# A nanobody against a Romboutsia N-acetyltransferase

## The starting design and how it sits

The starting design is a 112-residue nanobody directed at an N-acetyltransferase from Romboutsia, or possibly one domain of it.

Target: MSLLNLRKVTYEDCYLLFKWINDEAVRKNSFNSENIDIQEHKLWLKKKLQEENTKLYIILKDDCDVGVIRIEKNQEEYIISYSIAREFRGQKIGKQILIYIKEFMKGKKLVGLVKHDNIASIKAFEGAGYKKIIEKEYIKFVSI

Starting nanobody: EVQLVESGGGLVQAGGSLRLSCVASGIIRKYHGQAWYRQPPGNERDWVATIYGLFILYADSVKGRFTVSRDNAKNTLYLQMNSLEPEDTATYYCWDGRNGIWGQGTLVTVSS

Structure prediction before any mutation:
Amino acid sequence: MSLLNLRKVTYEDCYLLFKWINDEAVRKNSFNSENIDIQEHKLWLKKKLQEENTKLYIILKDDCDVGVIRIEKNQEEYIISYSIAREFRGQKIGKQILIYIKEFMKGKKLVGLVKHDNIASIKAFEGAGYKKIIEKEYIKFVSI
Amino acid sequence: EVQLVESGGGLVQAGGSLRLSCVASGIIRKYHGQAWYRQPPGNERDWVATIYGLFILYADSVKGRFTVSRDNAKNTLYLQMNSLEPEDTATYYCWDGRNGIWGQGTLVTVSS
Repeated sequence: MSLLNLRKVTYEDCYLLFKWINDEAVRKNSFNSENIDIQEHKLWLKKKLQEENTKLYIILKDDCDVGVIRIEKNQEEYIISYSIAREFRGQKIGKQILIYIKEFMKGKKLVGLVKHDNIASIKAFEGAGYKKIIEKEYIKFVSI
Repeated sequence: EVQLVESGGGLVQAGGSLRLSCVASGIIRKYHGQAWYRQPPGNERDWVATIYGLFILYADSVKGRFTVSRDNAKNTLYLQMNSLEPEDTATYYCWDGRNGIWGQGTLVTVSS
């Protein structure tokens, strides 16, 4: 079994997260593909850390910081979004974290929204056993 | 639990150099985020630099003067500070993303 774990994001993670969020592949696969300015990122992170319904975690594998996952409660659904650090892609960590988070949040409806051309994320959600619902603007994955 | 111990602070004249060390008691990996912060007297803690793998990002105020390096075999993070200015006077802290822990700090005083 891979040693995946989560630790809570704090503001001191800001500059590591800044590196990750401005990675070209991350921008391409997000619904907002524009590069993010450091001041915008600082404000965004402060806001997210204060939101009661938002949880941010650094994904750990073997004591390495390998990515970030965001979980936002919206009524009875939990919207999840994740990204894997460039240095750790191609190791199926995306699939592993999606399986992990189902157990971590057992009994909760998890929802992922994925661009139609984000093949890596689509494969990760499918491989983790999420139900696929194809919609016009995106693919919706649900854990239940 | 990981503990961090900074060393290398002291009194130095403007234009001088110091090298700070931060020794961690736990296992540190190449892709483990670490950072240097500093707290000038009477002010909030300010970010200095972050290191992750080969990625290093510096605050604008220290670019070209400060260099971060890491020796993973010794679990040690370094900050080489050159061309020191009185405005660099602060307590310098290392930060480790694992459990969000800080060292105790090491005081750097730069006299004019």

Numbering runs sequentially along each chain, not by an antibody scheme. All structures and binding outcomes here are computed, not measured.

The nanobody's CDR1 lies along the target's D63, C64 and D65, with binder Y31 also reaching target E87 and F88. CDR2 covers a helix bearing target Y15, L16, K19 and W20. In CDR3, W95 rests on target E12 and D13, and the G97 backbone hydrogen-bonds to target R7. The binder's framework adds Y37 and W102 against target E12, and W47 against target Y15.

Each candidate is made from the running best and compared with it.

## The target helix and its neighbours

W95H, in CDR3, gives a large predicted loss. The tryptophan lies against target E12 and D13, whereas the histidine variant cannot be placed reliably. The smaller ring may cover too little of this part of the helix.

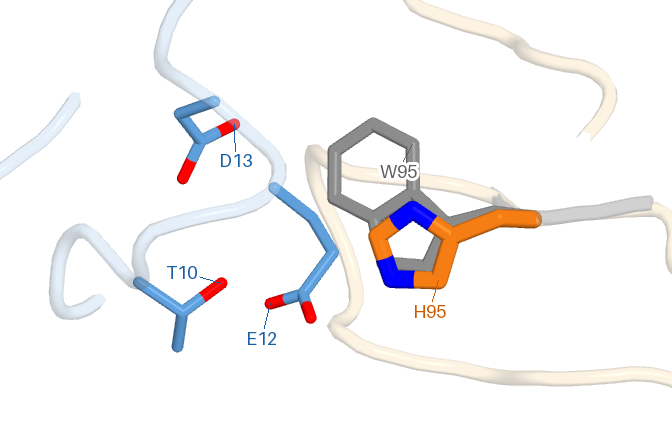
W95H overlaid on the earlier pose near target T10, E12 and D13, with the old side chain gray, the new one orange and target residues blue. The close-ups each come from a single predicted structure, whose polar contacts are dashed; the text follows the consensus of the predictions, so the two can differ.

With L57F, in CDR2, computed binding goes down sharply. Leucine sits against target Y15, and phenylalanine leaves the complex without a dependable pose. A rigid ring may fit this spot less well than a compact aliphatic group.

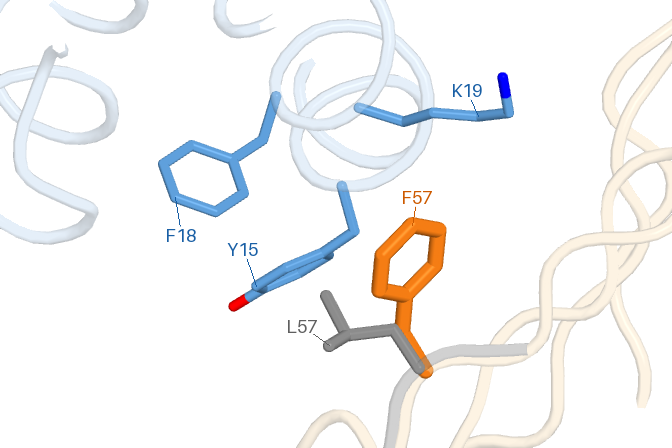
L57F overlaid on the earlier pose, with target Y15, F18 and K19.

Y31N/Y52L brings a large predicted loss. It removes the CDR1 ring that touches target C64, E87 and F88, and the CDR2 ring that touches target L16, K19, W20 and D65. No trustworthy pose emerges, and the two edits' effects cannot be separated.

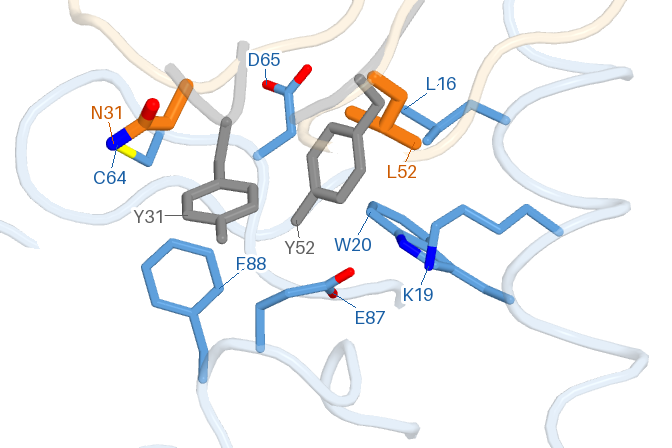
Y31N/Y52L overlaid on the earlier pose, with target L16, K19, W20, C64, D65, E87 and F88.

## CDR3 beside target R7 and D65

G97S gives a predicted gain. Serine keeps the backbone hydrogen bond to target R7 and adds one to target D65. A small hydroxyl is a natural partner for a carboxylate, which probably explains the gain. G97S is carried forward.

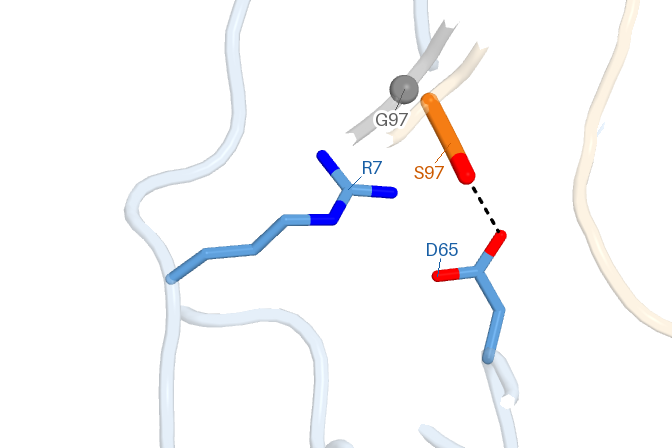
G97S with target R7 and D65.

## CDR2 on the helix

Computed binding goes down steeply with F55L. Leucine still touches target K19, as phenylalanine does, but binder T50 loses target Y15 and binder L57 loses target F18. The ring may help seat the whole loop.

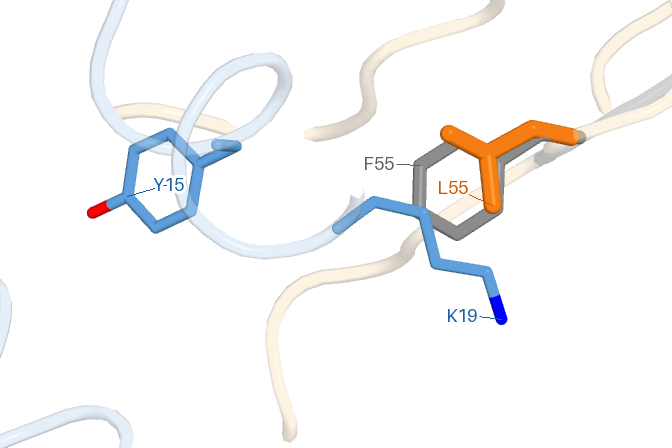
F55L with target Y15 and K19.

T50W produces a large predicted loss. Threonine touches only target Y15, while tryptophan reaches both Y15 and L16. The contacts do not explain the result, though crowding is possible.

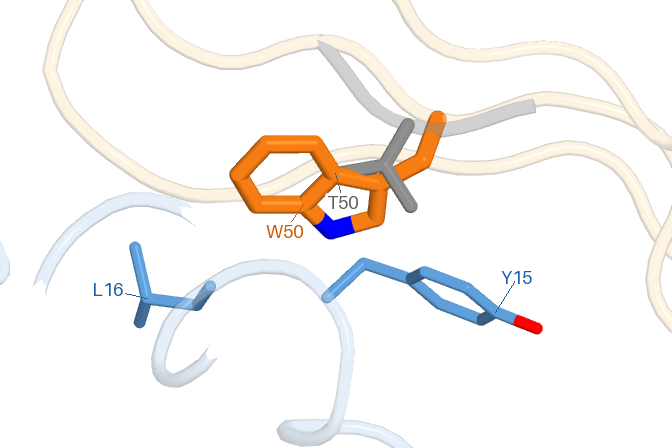
T50W with target Y15 and L16.

For Y52S/F55H, the predicted loss is large. Serine gives up the tyrosine's broad contact around target L16, K19 and W20, and histidine puts a more polar ring in place of the one on K19. The complex has no reliable arrangement, and either edit could be responsible.

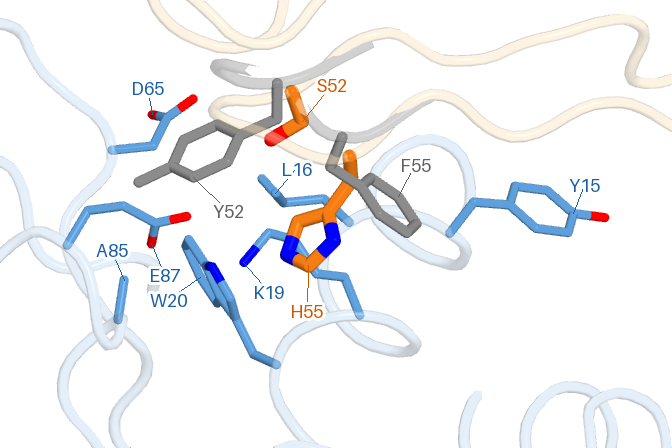
Y52S/F55H overlaid on the earlier pose, with target Y15, L16, K19, W20, D65, A85 and E87.

With Y52W, computed binding goes up. Tryptophan retains the contacts with target L16, K19, W20 and D65, including the hydrogen bond to the D65 backbone, and extends to target A85, E87 and F88. Binder L57 loses target F18, but the larger ring seems to compensate by bridging helix and loop. The running best now carries Y52W and G97S.

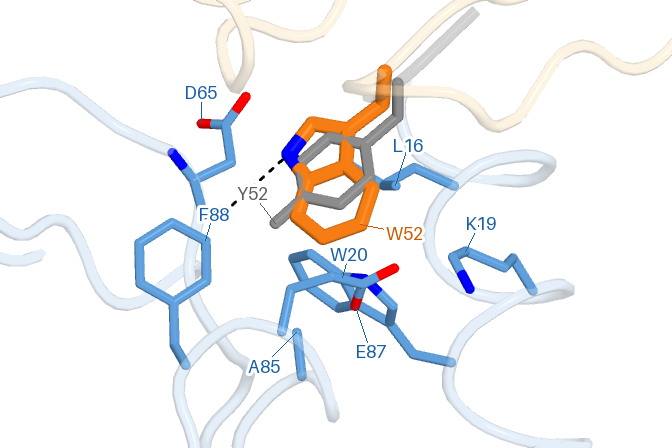
Y52W with target L16, K19, W20, D65, A85, E87 and F88.

## CDR1 between target C64 and F88

Y31G leads to a large predicted loss. The backbone hydrogen bond with target D65 survives, but the ring's contacts with target C64, E87 and F88 vanish. Binder H32 picks up C64, while binder S97 loses its backbone bond to target R7. Backbone pairing alone appears insufficient at position 31.

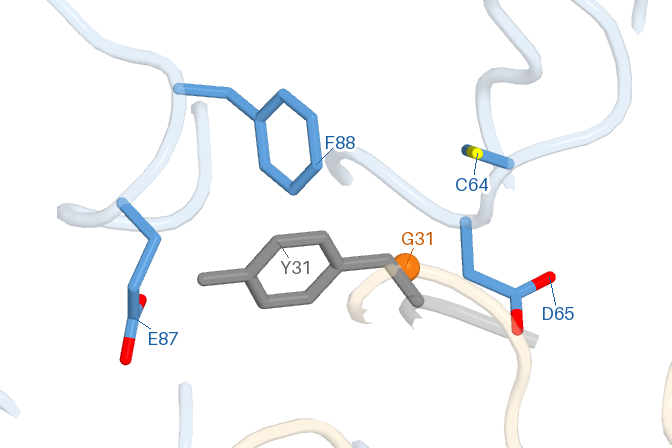
Y31G with target C64, D65, E87 and F88.

Y31W sends computed binding far down. The tyrosine's contacts give way to an uncertain pose. Since both glycine and tryptophan fare badly, the space by target C64, E87 and F88 may need a ring of about tyrosine's size.

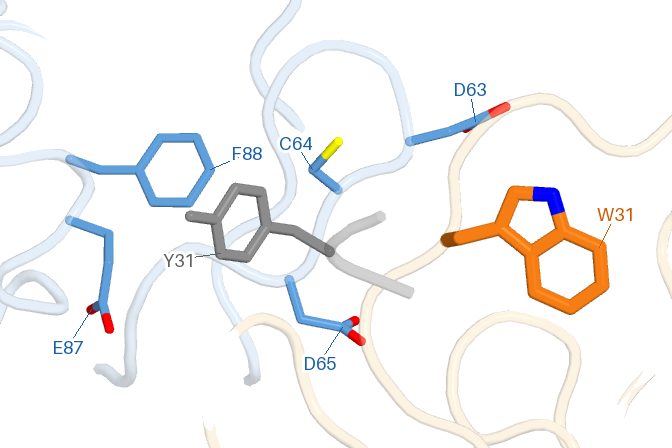
Y31W overlaid on the earlier pose, with target D63, C64, D65, E87 and F88.

## CDR3 and CDR2 around target D65 and the helix

S97V causes a large predicted loss. Serine hydrogen-bonds to target R7 and D65, and with valine no convincing pose is found. Losing the hydroxyl is unlikely to be the whole reason, since glycine is tolerated here. A branched, nonpolar group probably fits poorly among these charges.

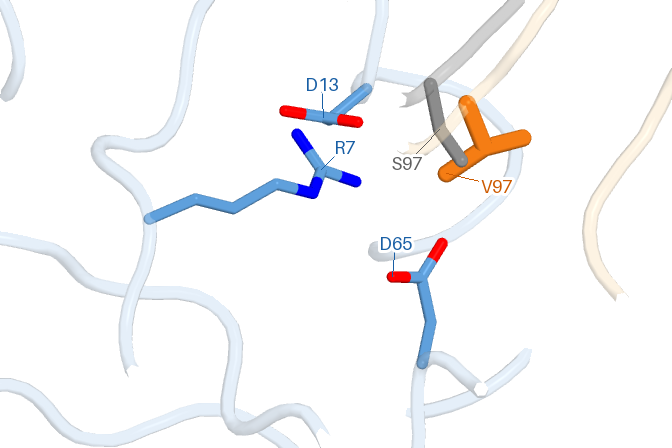
S97V with target R7, D13 and D65.

Computed binding goes down heavily with T50V/W52D, and the binder's placement becomes uncertain. Valine keeps roughly the shape of the threonine that touches target Y15. Aspartate replaces a broad ring with a negative charge near target D65 and E87, making it the likelier cause, though neither edit is tested alone.

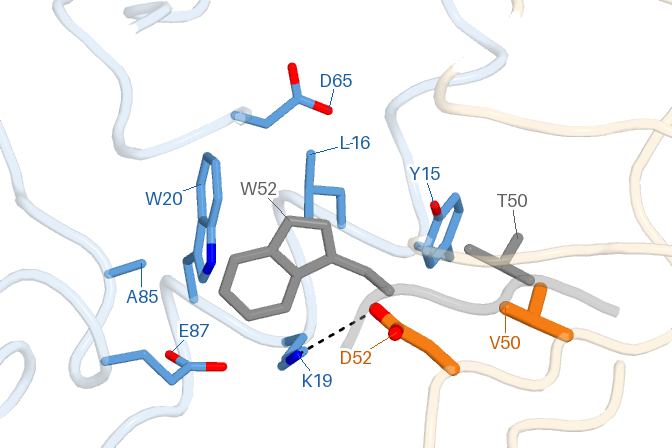
T50V/W52D with target Y15, L16, K19, W20, D65, A85 and E87.

The pair T50F/S97Y yields a large predicted loss. Rings replace the small residues facing target Y15 and target R7 and D65, and no reliable pose results. This fits crowding at either position without showing which matters.

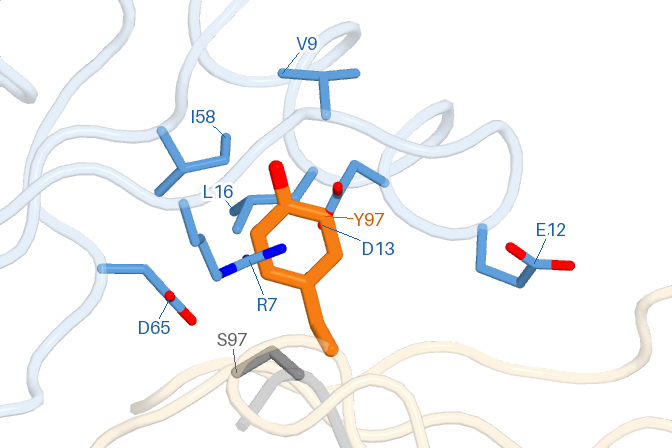
S97Y overlaid on the earlier pose, with target R7, V9, E12, D13, L16, I58 and D65.

F55G gives a predicted loss. Glycine only grazes target K19, where phenylalanine lies against it. Binder Y37 loses target E12 and binder T50 loses target Y15, although binder W95 gains contact with target D13. The loss is milder than with leucine, so side-chain size alone does not explain this position.

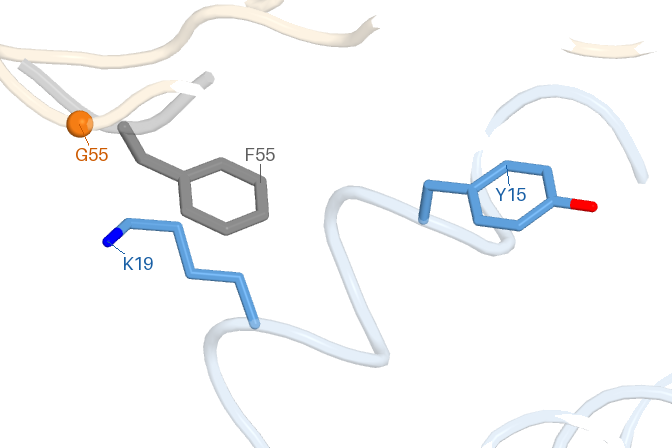
F55G with target Y15 and K19.

## CDR1 and CDR3 near target D63 and R7

With Y31F/H32F, computed binding goes down a long way. Position 31 keeps a ring but loses its hydroxyl, and position 32 loses the polar side chain that bonds to the backbone of target D63. The pose is unresolved, and neither edit can be singled out.

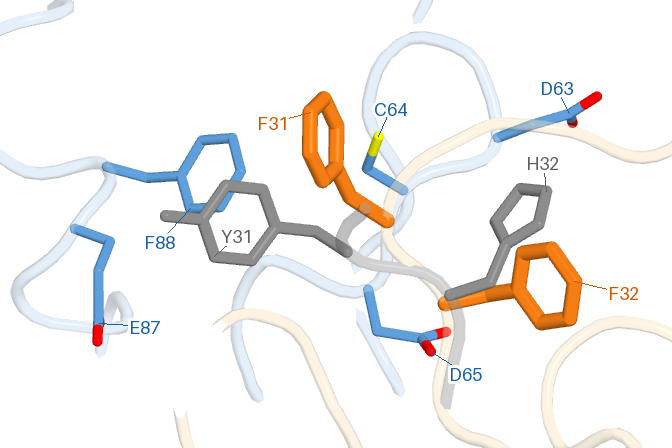
Y31F/H32F overlaid on the earlier pose, with target D63, C64, D65, E87 and F88.

H32T/G100A results in a predicted gain. Threonine preserves the hydrogen bond to the target D63 backbone, and alanine in CDR3 touches target R7, where glycine has no steady contact. Binder R29 gains target D63, binder W95 gains target D13, and binder S97 adds a hydrogen bond to target R7, while binder T50 loses target Y15. Neither edit can take sole credit, and both are kept.

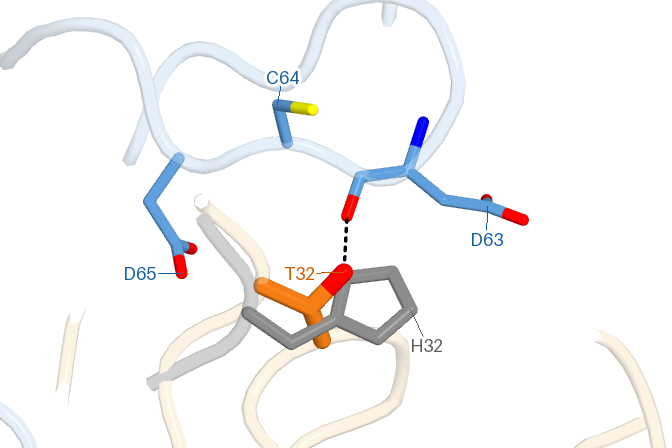
H32T with target D63, C64 and D65.

## The resulting design

The overall best is H32T/Y52W/G97S/G100A, with a large predicted gain over the start and a confidently modelled interface.

Final nanobody: EVQLVESGGGLVQAGGSLRLSCVASGIIRKYTGQAWYRQPPGNERDWVATIWGLFILYADSVKGRFTVSRDNAKNTLYLQMNSLEPEDTATYYCWDSRNAIWGQGTLVTVSS

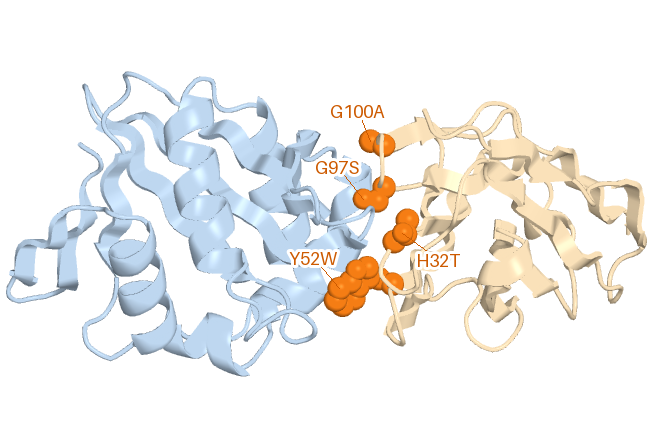
The whole final complex, with the target pale blue, the binder pale orange and side chains that differ from the start as orange spheres.

## What this target wants from a binder

The predictions favor aromatic residues at the binder's main contact points: W52 spanning the target's helix and its A85, E87 and F88 loop, Y31 against target C64, E87 and F88, F55 on target K19, and W95 on target E12 and D13. Leucine is preferred to phenylalanine at binder position 57, against target Y15. The framework's Y37, W47 and W102 also touch the helix, but their importance is untested.

Around target R7, D63 and D65, the predictions favor small side chains and hydrogen bonds. Binder S97 links R7 and D65, while the backbones of binder Y31 and G33 bond to D65. Binder T32 and A100 are supported as a pair.

The predictions argue against shrinking the binder's rings at 31, 55 or 95, putting valine at 97, or adding bulk at 31, 50 or 57. Smaller residues at 52 also fare badly, though they appear only in double edits. Extra contact is no guarantee of a predicted gain: tryptophan reaches more of the target at both 50 and 52, and is favored only at 52.